The target is a CN hydrolase domain-containing protein.

Target sequence: MKIAGIQFACSKDKDKNVNTAAKLLGVALSEKAKIICFQELFNRYWFPKDRDEAAFELAEDADGETVRFFKSQLKGTDAVIILPIFEKVKDSYYNSAVVIEGDRTLGIYRKLNVTDIPLWEEKFYFTQGNTGLPVFDTSHGTFGIQMSWDNFFQQGTRILALKGADIVFAPTSCAFKSQHIWQTVISSNAITNGVYVMRVNRAGSEEAQDFYGMSFCVNPEGELIGGPTGRSDTVLLADVDLDRLKIIRREWPILKEIKPGLYGEIIGENL

Starting binder sequence: GLSPGEKEAKRKEYIARRIPQNKMLIRMGKSELAEVEEEAAAGTDVSPEEIEKRRRSWQLQLKTLRQKLRDAQEAQKQ

A model of the two together, with the target as the first chain:
């Protein structure tokens, strides 16, 4: 089965960003990709570079214009997309991933581990997610989502794997000399949980940041099966073999050997 | 919501965290700019236009981070 990641440079023009993303989605669909993941906050410039009250106006409803547009692009297909958006829910704001299969929303993941460093002022904008760690059962397989900073909190990928995820998608907005760290962390998550992981990173130079792209996919043995891509707009493609995944899990029964009751101290109040 | 005392404590903590974090990112940005200059000197596969674009990008990022550091240091005095 083929999966894809959509990596591109955003401008301040939302309509231009949406059109670029739709064009790359068309490429992924022509390549027969079944599950397609977009980069973190895919249709907006990186407004979290600073604390800007006006940027709250950029937020959208999960059934708003952007989601409706991409549903129309998938009409008549069986493809699944993961659409990271700045979401508004009444007076709350989330860094969200809307999951769409064909012309309907399957569900939403809201980022649990919100970043708080210079140029990633995300705690100013985003409430901690309230969806837990859902898995999404689709006609093409079961996957979970670990958004950017989430990937550094190993419990998340473990929970997704125990819930039956075969694939984890990681939409990111990484800059600076960090690619080696991300490949190490993502490969570790893939190996220790027996899952495929696709990291889809924002590209392009924005006023304060240079996002390096270099999206990639690793198999459950930590081997690169896609990318790393370059710095330009592109579609990352990778072939996922779920029959091989079953074999790997029999040979290395990590998930079968997990005893969650052994880890109660993580949730203890004394930590 | 938060009490006025809790809001002030969060503000002070934020400012205090940002000072060392900005210093760290400035060090990382200097390292990135130095790598761009090494690639320029070595005559890599990367085009001169792309090298100059990256140089200007890192120079701008460093300028921004230095301003954020000054602002955080000034806010800590108040």
């Amino acid at each position: 089965m083929k999966i894809a990641g959509i990596q591109f440079a955003c401008s301040k023009d939302k309509d231009k960003n949406v059109n670029t993303a739709a064009k790359l989605l068309g490429v992924a669909l022509s390549e027969k990709a079944k599950i397609i993941c977009f980069q973190e906050l895919f249709n907006r410039y990186w407004f979290p570079k600073d604390r800007d009250e006006a940027a709250f106006e950029l937020a959208e409803d999960a059934d708003g214009e952007t989601v409706r547009f991409f549903k129309s692009q998938l009409k008549g297909t069986d493809a699944v997309i993961i659409l990271p958006i700045f979401e508004k829910v009444k007076d709350s704001y989330y860094n969200s991933a809307v999951v769409i299969e064909g012309d309907r929303t399957l569900g939403i993941y809201r980022k649990l581990n919100v970043t708080d460093i210079p140029l990633w002022e995300e705690k100013f904008y985003f409430t901690q997610g309230n969806t837990g760690l859902p898995v999404f059962d689709t006609s093409h397989g079961t996957f979970g989502i670990q958004m950017s900073w989430d990937n550094f909190f190993q419990q998340g990928t473990r929970i997704l794997a125990l819930k039956g995820a075969d694939i984890v998608f990681a939409p990111t907005s990484c800059a600076f000399k960090s690619q080696h760290i991300w490949q190490t962390v993502i490969s570790s998550n893939a190996i220790t949980n027996g899952v495929y992981v696709m990291r889809v990173n924002r590209a392009g130079s924005e006023e304060a940041q240079d996002f390096y792209g270099m999206s990639f996919c690793v198999n459950p043995e930590g081997e690169l099966i896609g990318g790393p891509t370059g710095r330009s707009d592109t579609v990352l493609l990778a072939d996922v073999d779920l029959d091989r995944l079953k074999i790997i899990r029999r040979e290395w029964p990590i998930l079968k050997e997990i005893k969650p009751g052994l880890y109660g101290e993580i949730i203890g109040e004394n930590l | 919501g938060l009490s006025p005392g809790e809001k002030e404590a969060k503000r002070k903590e934020y400012i205090a965290r940002r000072i060392p974090q900005n210093k760290m990112l400035i060090r990382m940005g200097k390292s990135e700019l130095a790598e761009v200059e090494e690639e320029a000197a070595a005559g890599t596969d990367v085009s001169p236009e792309e090298i100059e674009k990256r140089r200007r990008s890192w120079q701008l990022q460093l300028k921004t981070l230095r301003q954020k550091l000054r602002d955080a240091q000034e806010a800590q005095k108040q």

All structures and binding effects here are model predictions, and experiments might show otherwise.

What would you predict for target engagement after R18A+E35D? Probably weaker engagement. On the binder's first helix, R18 forms salt bridges with target D116 and E121, hydrogen-bonds to the D116 backbone and packs along that loop. Alanine only grazes target P118. Since D35 keeps the salt bridge to target K177, losing the arginine is the likelier cause. The starting binder remains the working design.

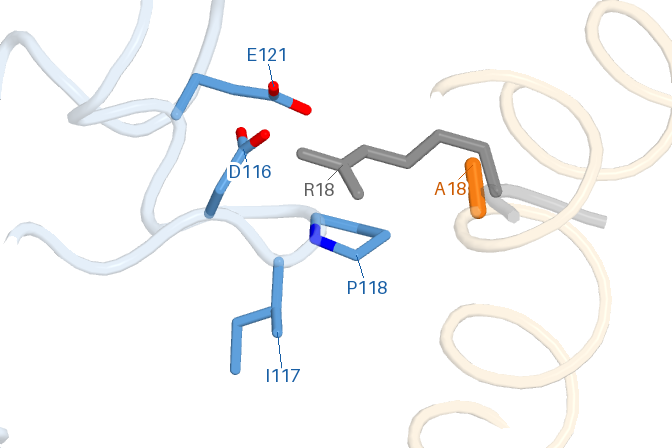
R18A beside target D116, I117, P118 and E121, with the old side chain gray, the new one orange and target residues blue. These views use one predicted model apiece and draw its polar contacts as dashes; the text counts only contacts that most of the models share.

After R18Y+G29H, does predicted binding go down? Yes, sharply, and the model cannot place the binder reliably. Tyrosine lacks the charge that pairs R18 with the target's acids, and histidine adds bulk where G29 lies just within reach of target F176. Either could be responsible, and both are dropped.

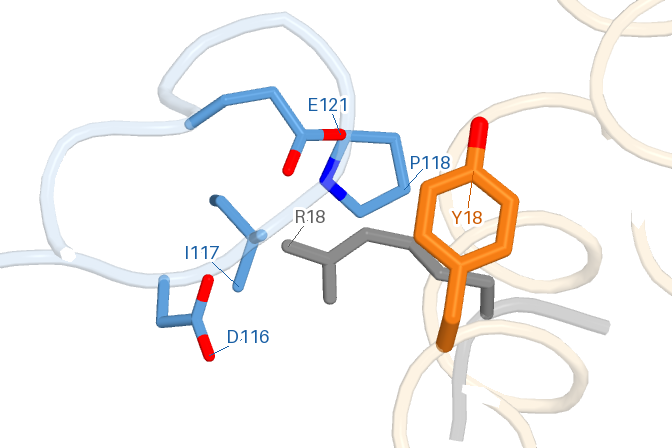
R18Y with target D116, I117, P118 and E121.

Is R18M+R54F neutral for binding? No, it is predicted to be detrimental. M18 rests against target P118 but makes no salt bridge. On the binder's second helix, F54 removes a positive charge near target R231 yet finds no lasting contact. Any relief from repulsion apparently fails to make up for the losses, so the working design stands.

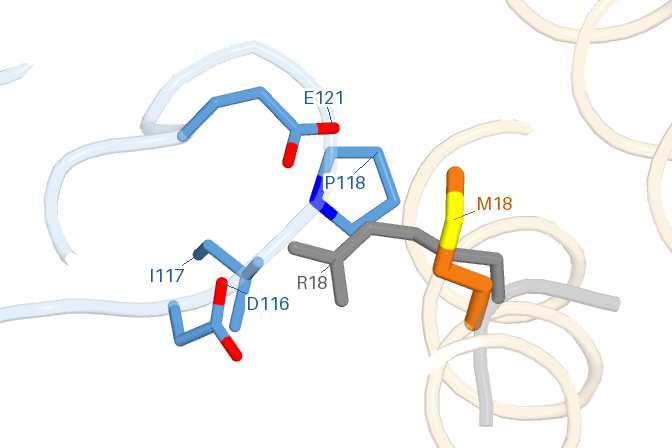
R18M with target D116, I117, P118 and E121.

Say we engineer R17Q+W58Y into the binder: gain, loss or no real change? A predicted gain, and this becomes the working design. On the second helix, W58 lies against target F176, whereas Y58 packs against and hydrogen-bonds to target D210. Its hydroxyl plausibly suits that acidic neighbor, though this round cannot separate the two changes. Q17 gives up the salt bridge to target D116, which suggests that R17 is dispensable. Binder Y14 also shifts its hydrogen bond from target E121 to R51.

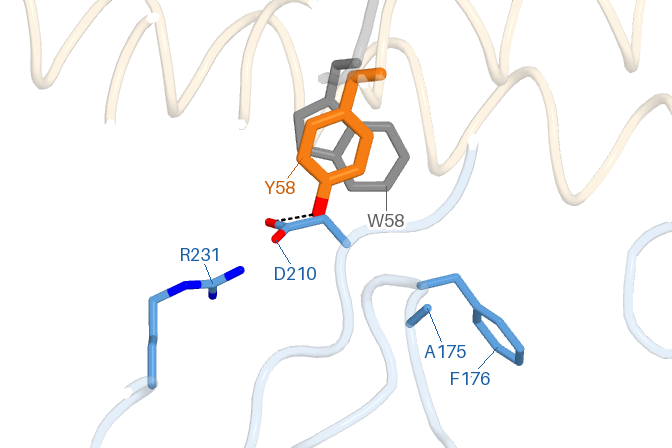
W58Y with target A175, F176, D210 and R231.

What should Q21A+E32D do to engagement? Probably strengthen it, and both changes carry forward. On the first helix, A21 keeps the contact with target I117 but lets go of P118. D32 retains the hydrogen bond to the target's K177 backbone and adds packing against F176. Meanwhile, binder Y14 reaches target D116 and binder L25 reaches target W120. Shorter side chains may let the helix settle more snugly against these loops.

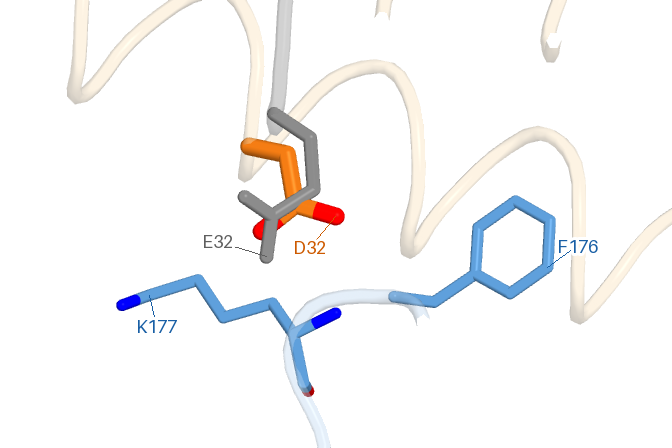
E32D with target F176 and K177.

With Y14A+E35I, does binding drop? Yes, it is expected to. Binder Y14 packs against and hydrogen-bonds to target R51 and D116, while alanine holds on to neither. I35 touches target K177 but cannot pair with its charge as E35 does. Polar contacts disappear at both ends of the helix's binding face, so either change could explain the decline. Neither is kept.

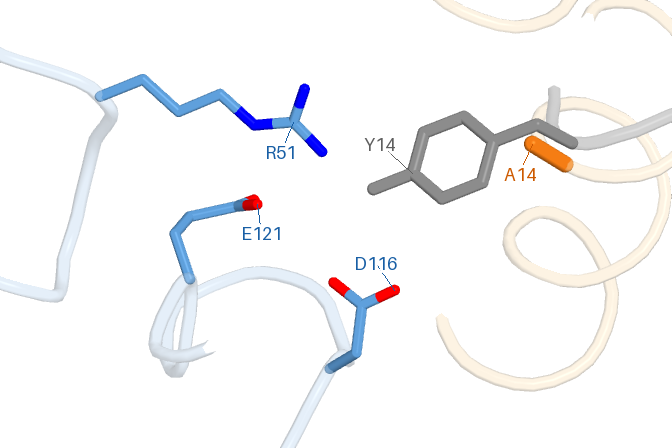
Y14A with target R51, D116 and E121.

Does Y14T+N22Q leave binding unaffected? No, the prediction is much worse, and the pair is discarded. Threonine has a hydroxyl, but makes no stable target contact, presumably because it lacks tyrosine's reach. Binder Q22 packs against target P118 just as N22 does. The loss of Y14 fits the direction of this result, although the contacts do not explain its size.

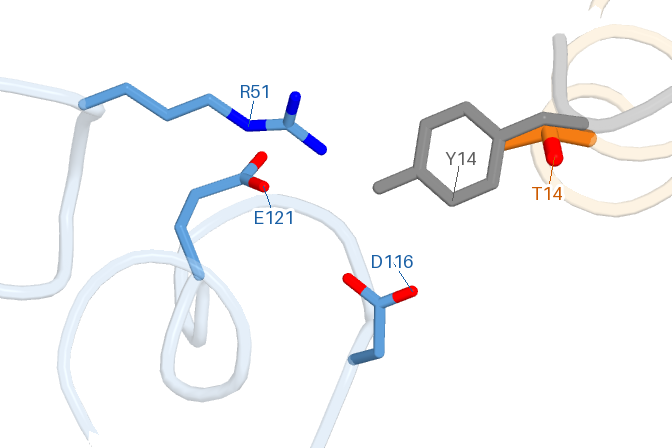
Y14T with target R51, D116 and E121.

Suppose we introduce D32E+L65E: do we gain, lose or stay level? A large predicted loss, with no trustworthy bound arrangement, so we keep the working design. Glutamate at binder position 32 is compatible with the earlier designs, which points suspicion at L65E. On the second helix, L65 packs against target L119 and F176, and a carboxylate would probably be costly on that hydrophobic surface.

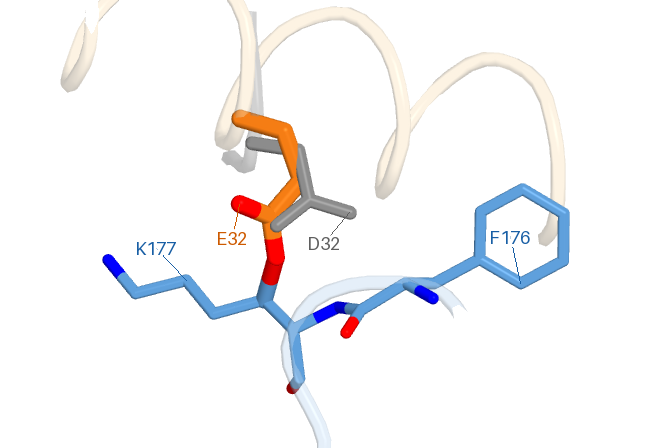
D32E with target F176 and K177.

How do you expect Y14E+S57V to affect engagement? It probably weakens, and the changes are set aside. E14 makes no persistent contact, so the tyrosine's hold on target R51 and D116 goes again. On the second helix, S57 hydrogen-bonds to target S205 and D210, whereas valine only packs against D210. A small hydroxyl seems suited to this polar loop, but its contribution cannot be separated from that of Y14.

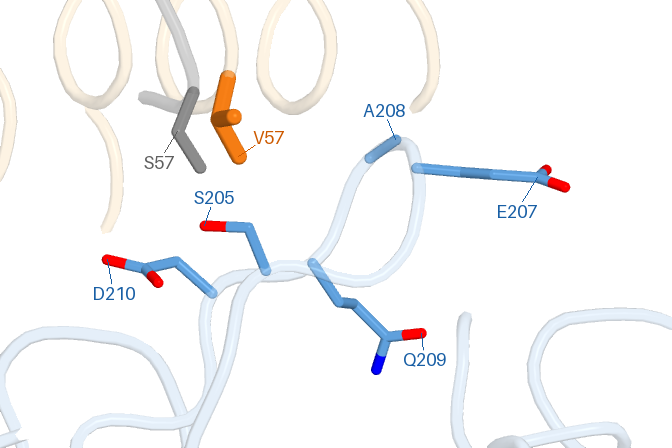
S57V with target S205, E207, A208, Q209 and D210.

Does predicted binding fall after E35Y+R54K? Yes, steeply, and the working design stays. Y35 trades the salt bridge to target K177 for a glancing touch. Binder K54, like the arginine it replaces, puts a positive charge near target R231. The broken charge pair is the clearest difference, though it may not account for so large a fall.

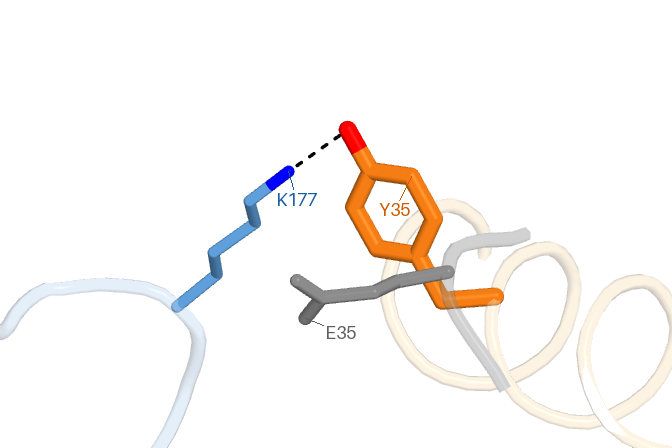
E35Y with target K177.

Is L60N+Q61G a neutral pair of changes? No, it is predicted to be beneficial, and it becomes the working design. On the second helix, N60 replaces leucine's packing against target E207 with a hydrogen bond to that residue's backbone. G61 surrenders glutamine's packing against target F176, A208 and Q209, along with its hydrogen bond to the D210 backbone. However, binder R54 now forms a salt bridge with target D210. Removing bulk may let the helix sit differently against this acidic loop, but the credit belongs to the pair.

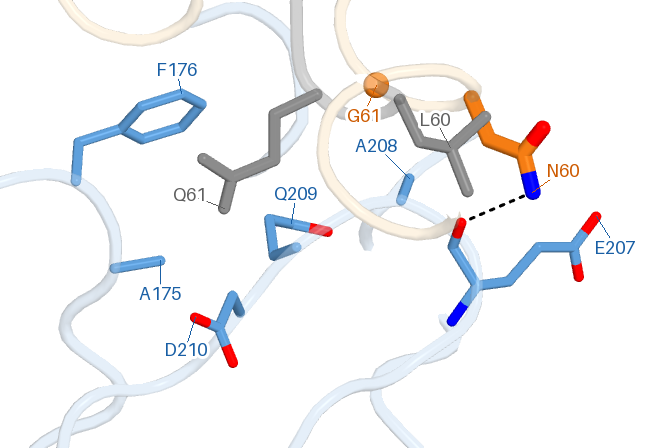
Q61G and L60N with target A175, F176, E207, A208, Q209 and D210.

If we build in D32F+K53R, is that a gain, a loss or neither? A large loss in modelled binding, so neither change stays. F32 packs against target K177 and R231 but forfeits the hydrogen bond to the K177 backbone. Binder R53, like K53, only brushes target S205, and binder R54 loses its salt bridge to target D210. The new aromatic packing appears to be a poor exchange for these polar contacts.

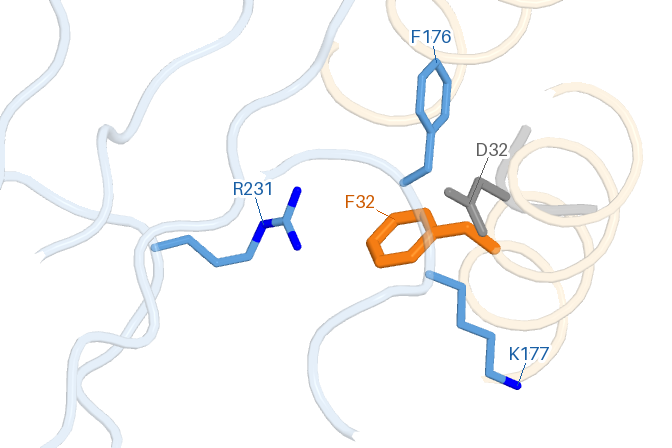
D32F with target F176, K177 and R231.

What is your prediction for engagement after R18N+L25Y? Probably far weaker, and the working design is retained. N18 hydrogen-bonds to the target's D116 backbone and touches P118, but the salt bridges to D116 and E121 vanish. Binder Y25 keeps leucine's contacts with target W120 and F176 while shifting from P118 to I117, and binder A21 loses touch with I117. The larger ring may crowd this patch, compounding the loss of charge.

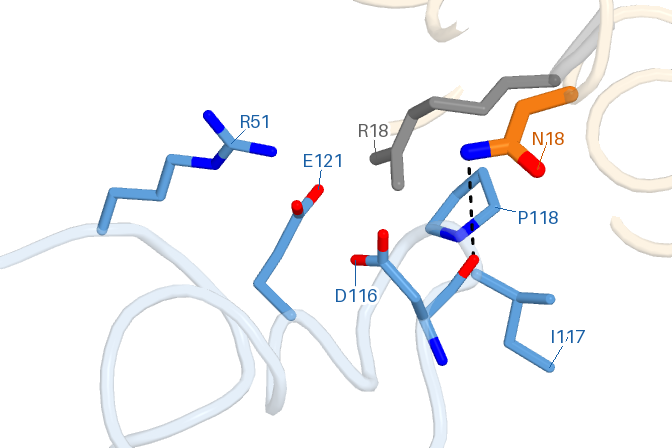
R18N with target R51, D116, I117, P118 and E121.

After R56L+S57G, is binding lower? Yes, in the prediction, and the pair is not adopted. Binder R56 only skims target E207, and leucine makes no sustained contact. In the working design, S57 hydrogen-bonds to the target's E206 backbone and packs against D210, and glycine does neither. Binder R54 also loses its salt bridge to D210. The serine may help hold the helix against this loop, although glycine could also loosen the helix itself.

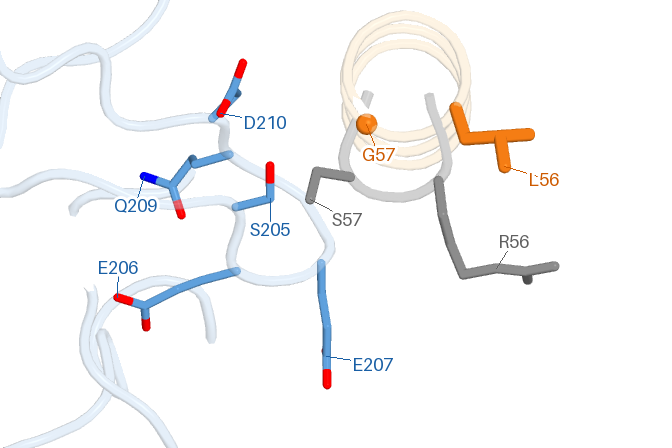
S57G and R56L with target S205, E206, E207, Q209 and D210.

Would E35Y+K53R be neutral for binding? No, it is predicted to be harmful, and the working design is unchanged. Y35 packs against target K177 without the salt bridge. Binder R53 gains a salt bridge to target D210 but approaches the positive charge of target R231, while binder R54 loses its own pairing with D210. The new bridge therefore seems merely to replace an existing one, and binder S57 loses its hydrogen bond to the target's E206 backbone as well.

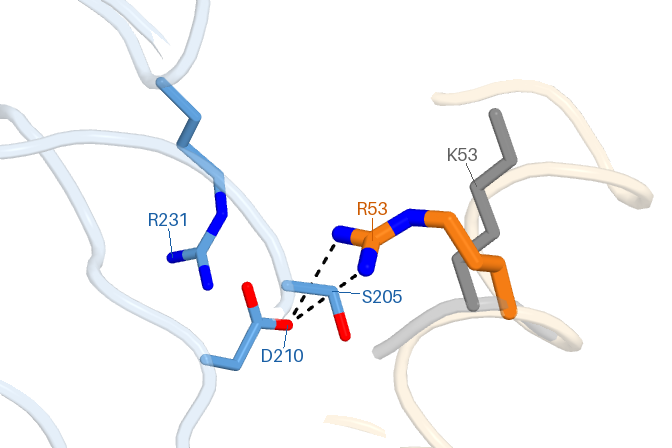
K53R with target S205, D210 and R231, with the old binder laid onto the new pose.

The best design overall is the one from the L60N+Q61G round, carrying R17Q+Q21A+E32D+W58Y+L60N+Q61G. It is predicted to bind far better than the starting binder, and its interface is modelled with confidence.

Final binder sequence: GLSPGEKEAKRKEYIAQRIPANKMLIRMGKSDLAEVEEEAAAGTDVSPEEIEKRRRSYQNGLKTLRQKLRDAQEAQKQ

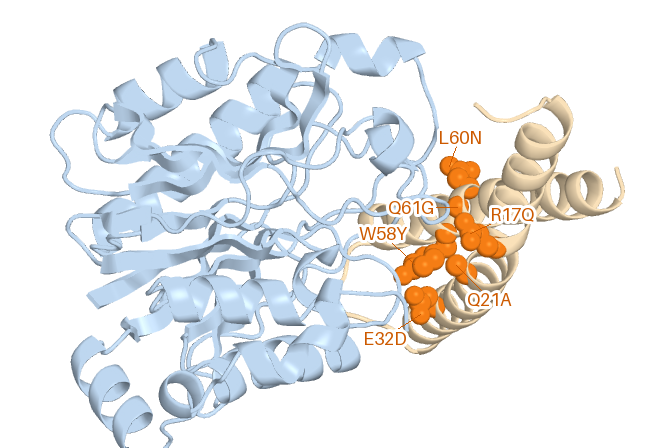
The whole final complex, with the target pale blue, the binder pale orange and side chains that differ from the start as orange spheres.

So what does this target want from a binder? The predictions favor hydrophobic packing flanked by well-placed polar contacts, bearing in mind that every change is tested with a partner. On the binder's first helix, they favor tyrosine at 14 to reach target R51 and D116, and arginine at 18 to pair with D116 and E121. Alanine suits position 21 beside target I117, leucine at 25 covers P118, W120 and F176, and methionine at 28 adds to the F176 contact. Aspartate at 32 and glutamate at 35 engage the backbone and charge of target K177.

On the second helix, the predictions favor R54 paired with target D210, Y58 against F176 and D210, and small polar side chains at 57 and 60 for the backbone of E206 and E207. Glycine is accommodated at 61, L65 packs against target L119, and K68 pairs with target E121.

They argue against shortening binder Y14, removing the charge of R18, placing hydrophobic or aromatic residues at 32 or 35, stripping the hydroxyl from 57, or putting an acid at 65.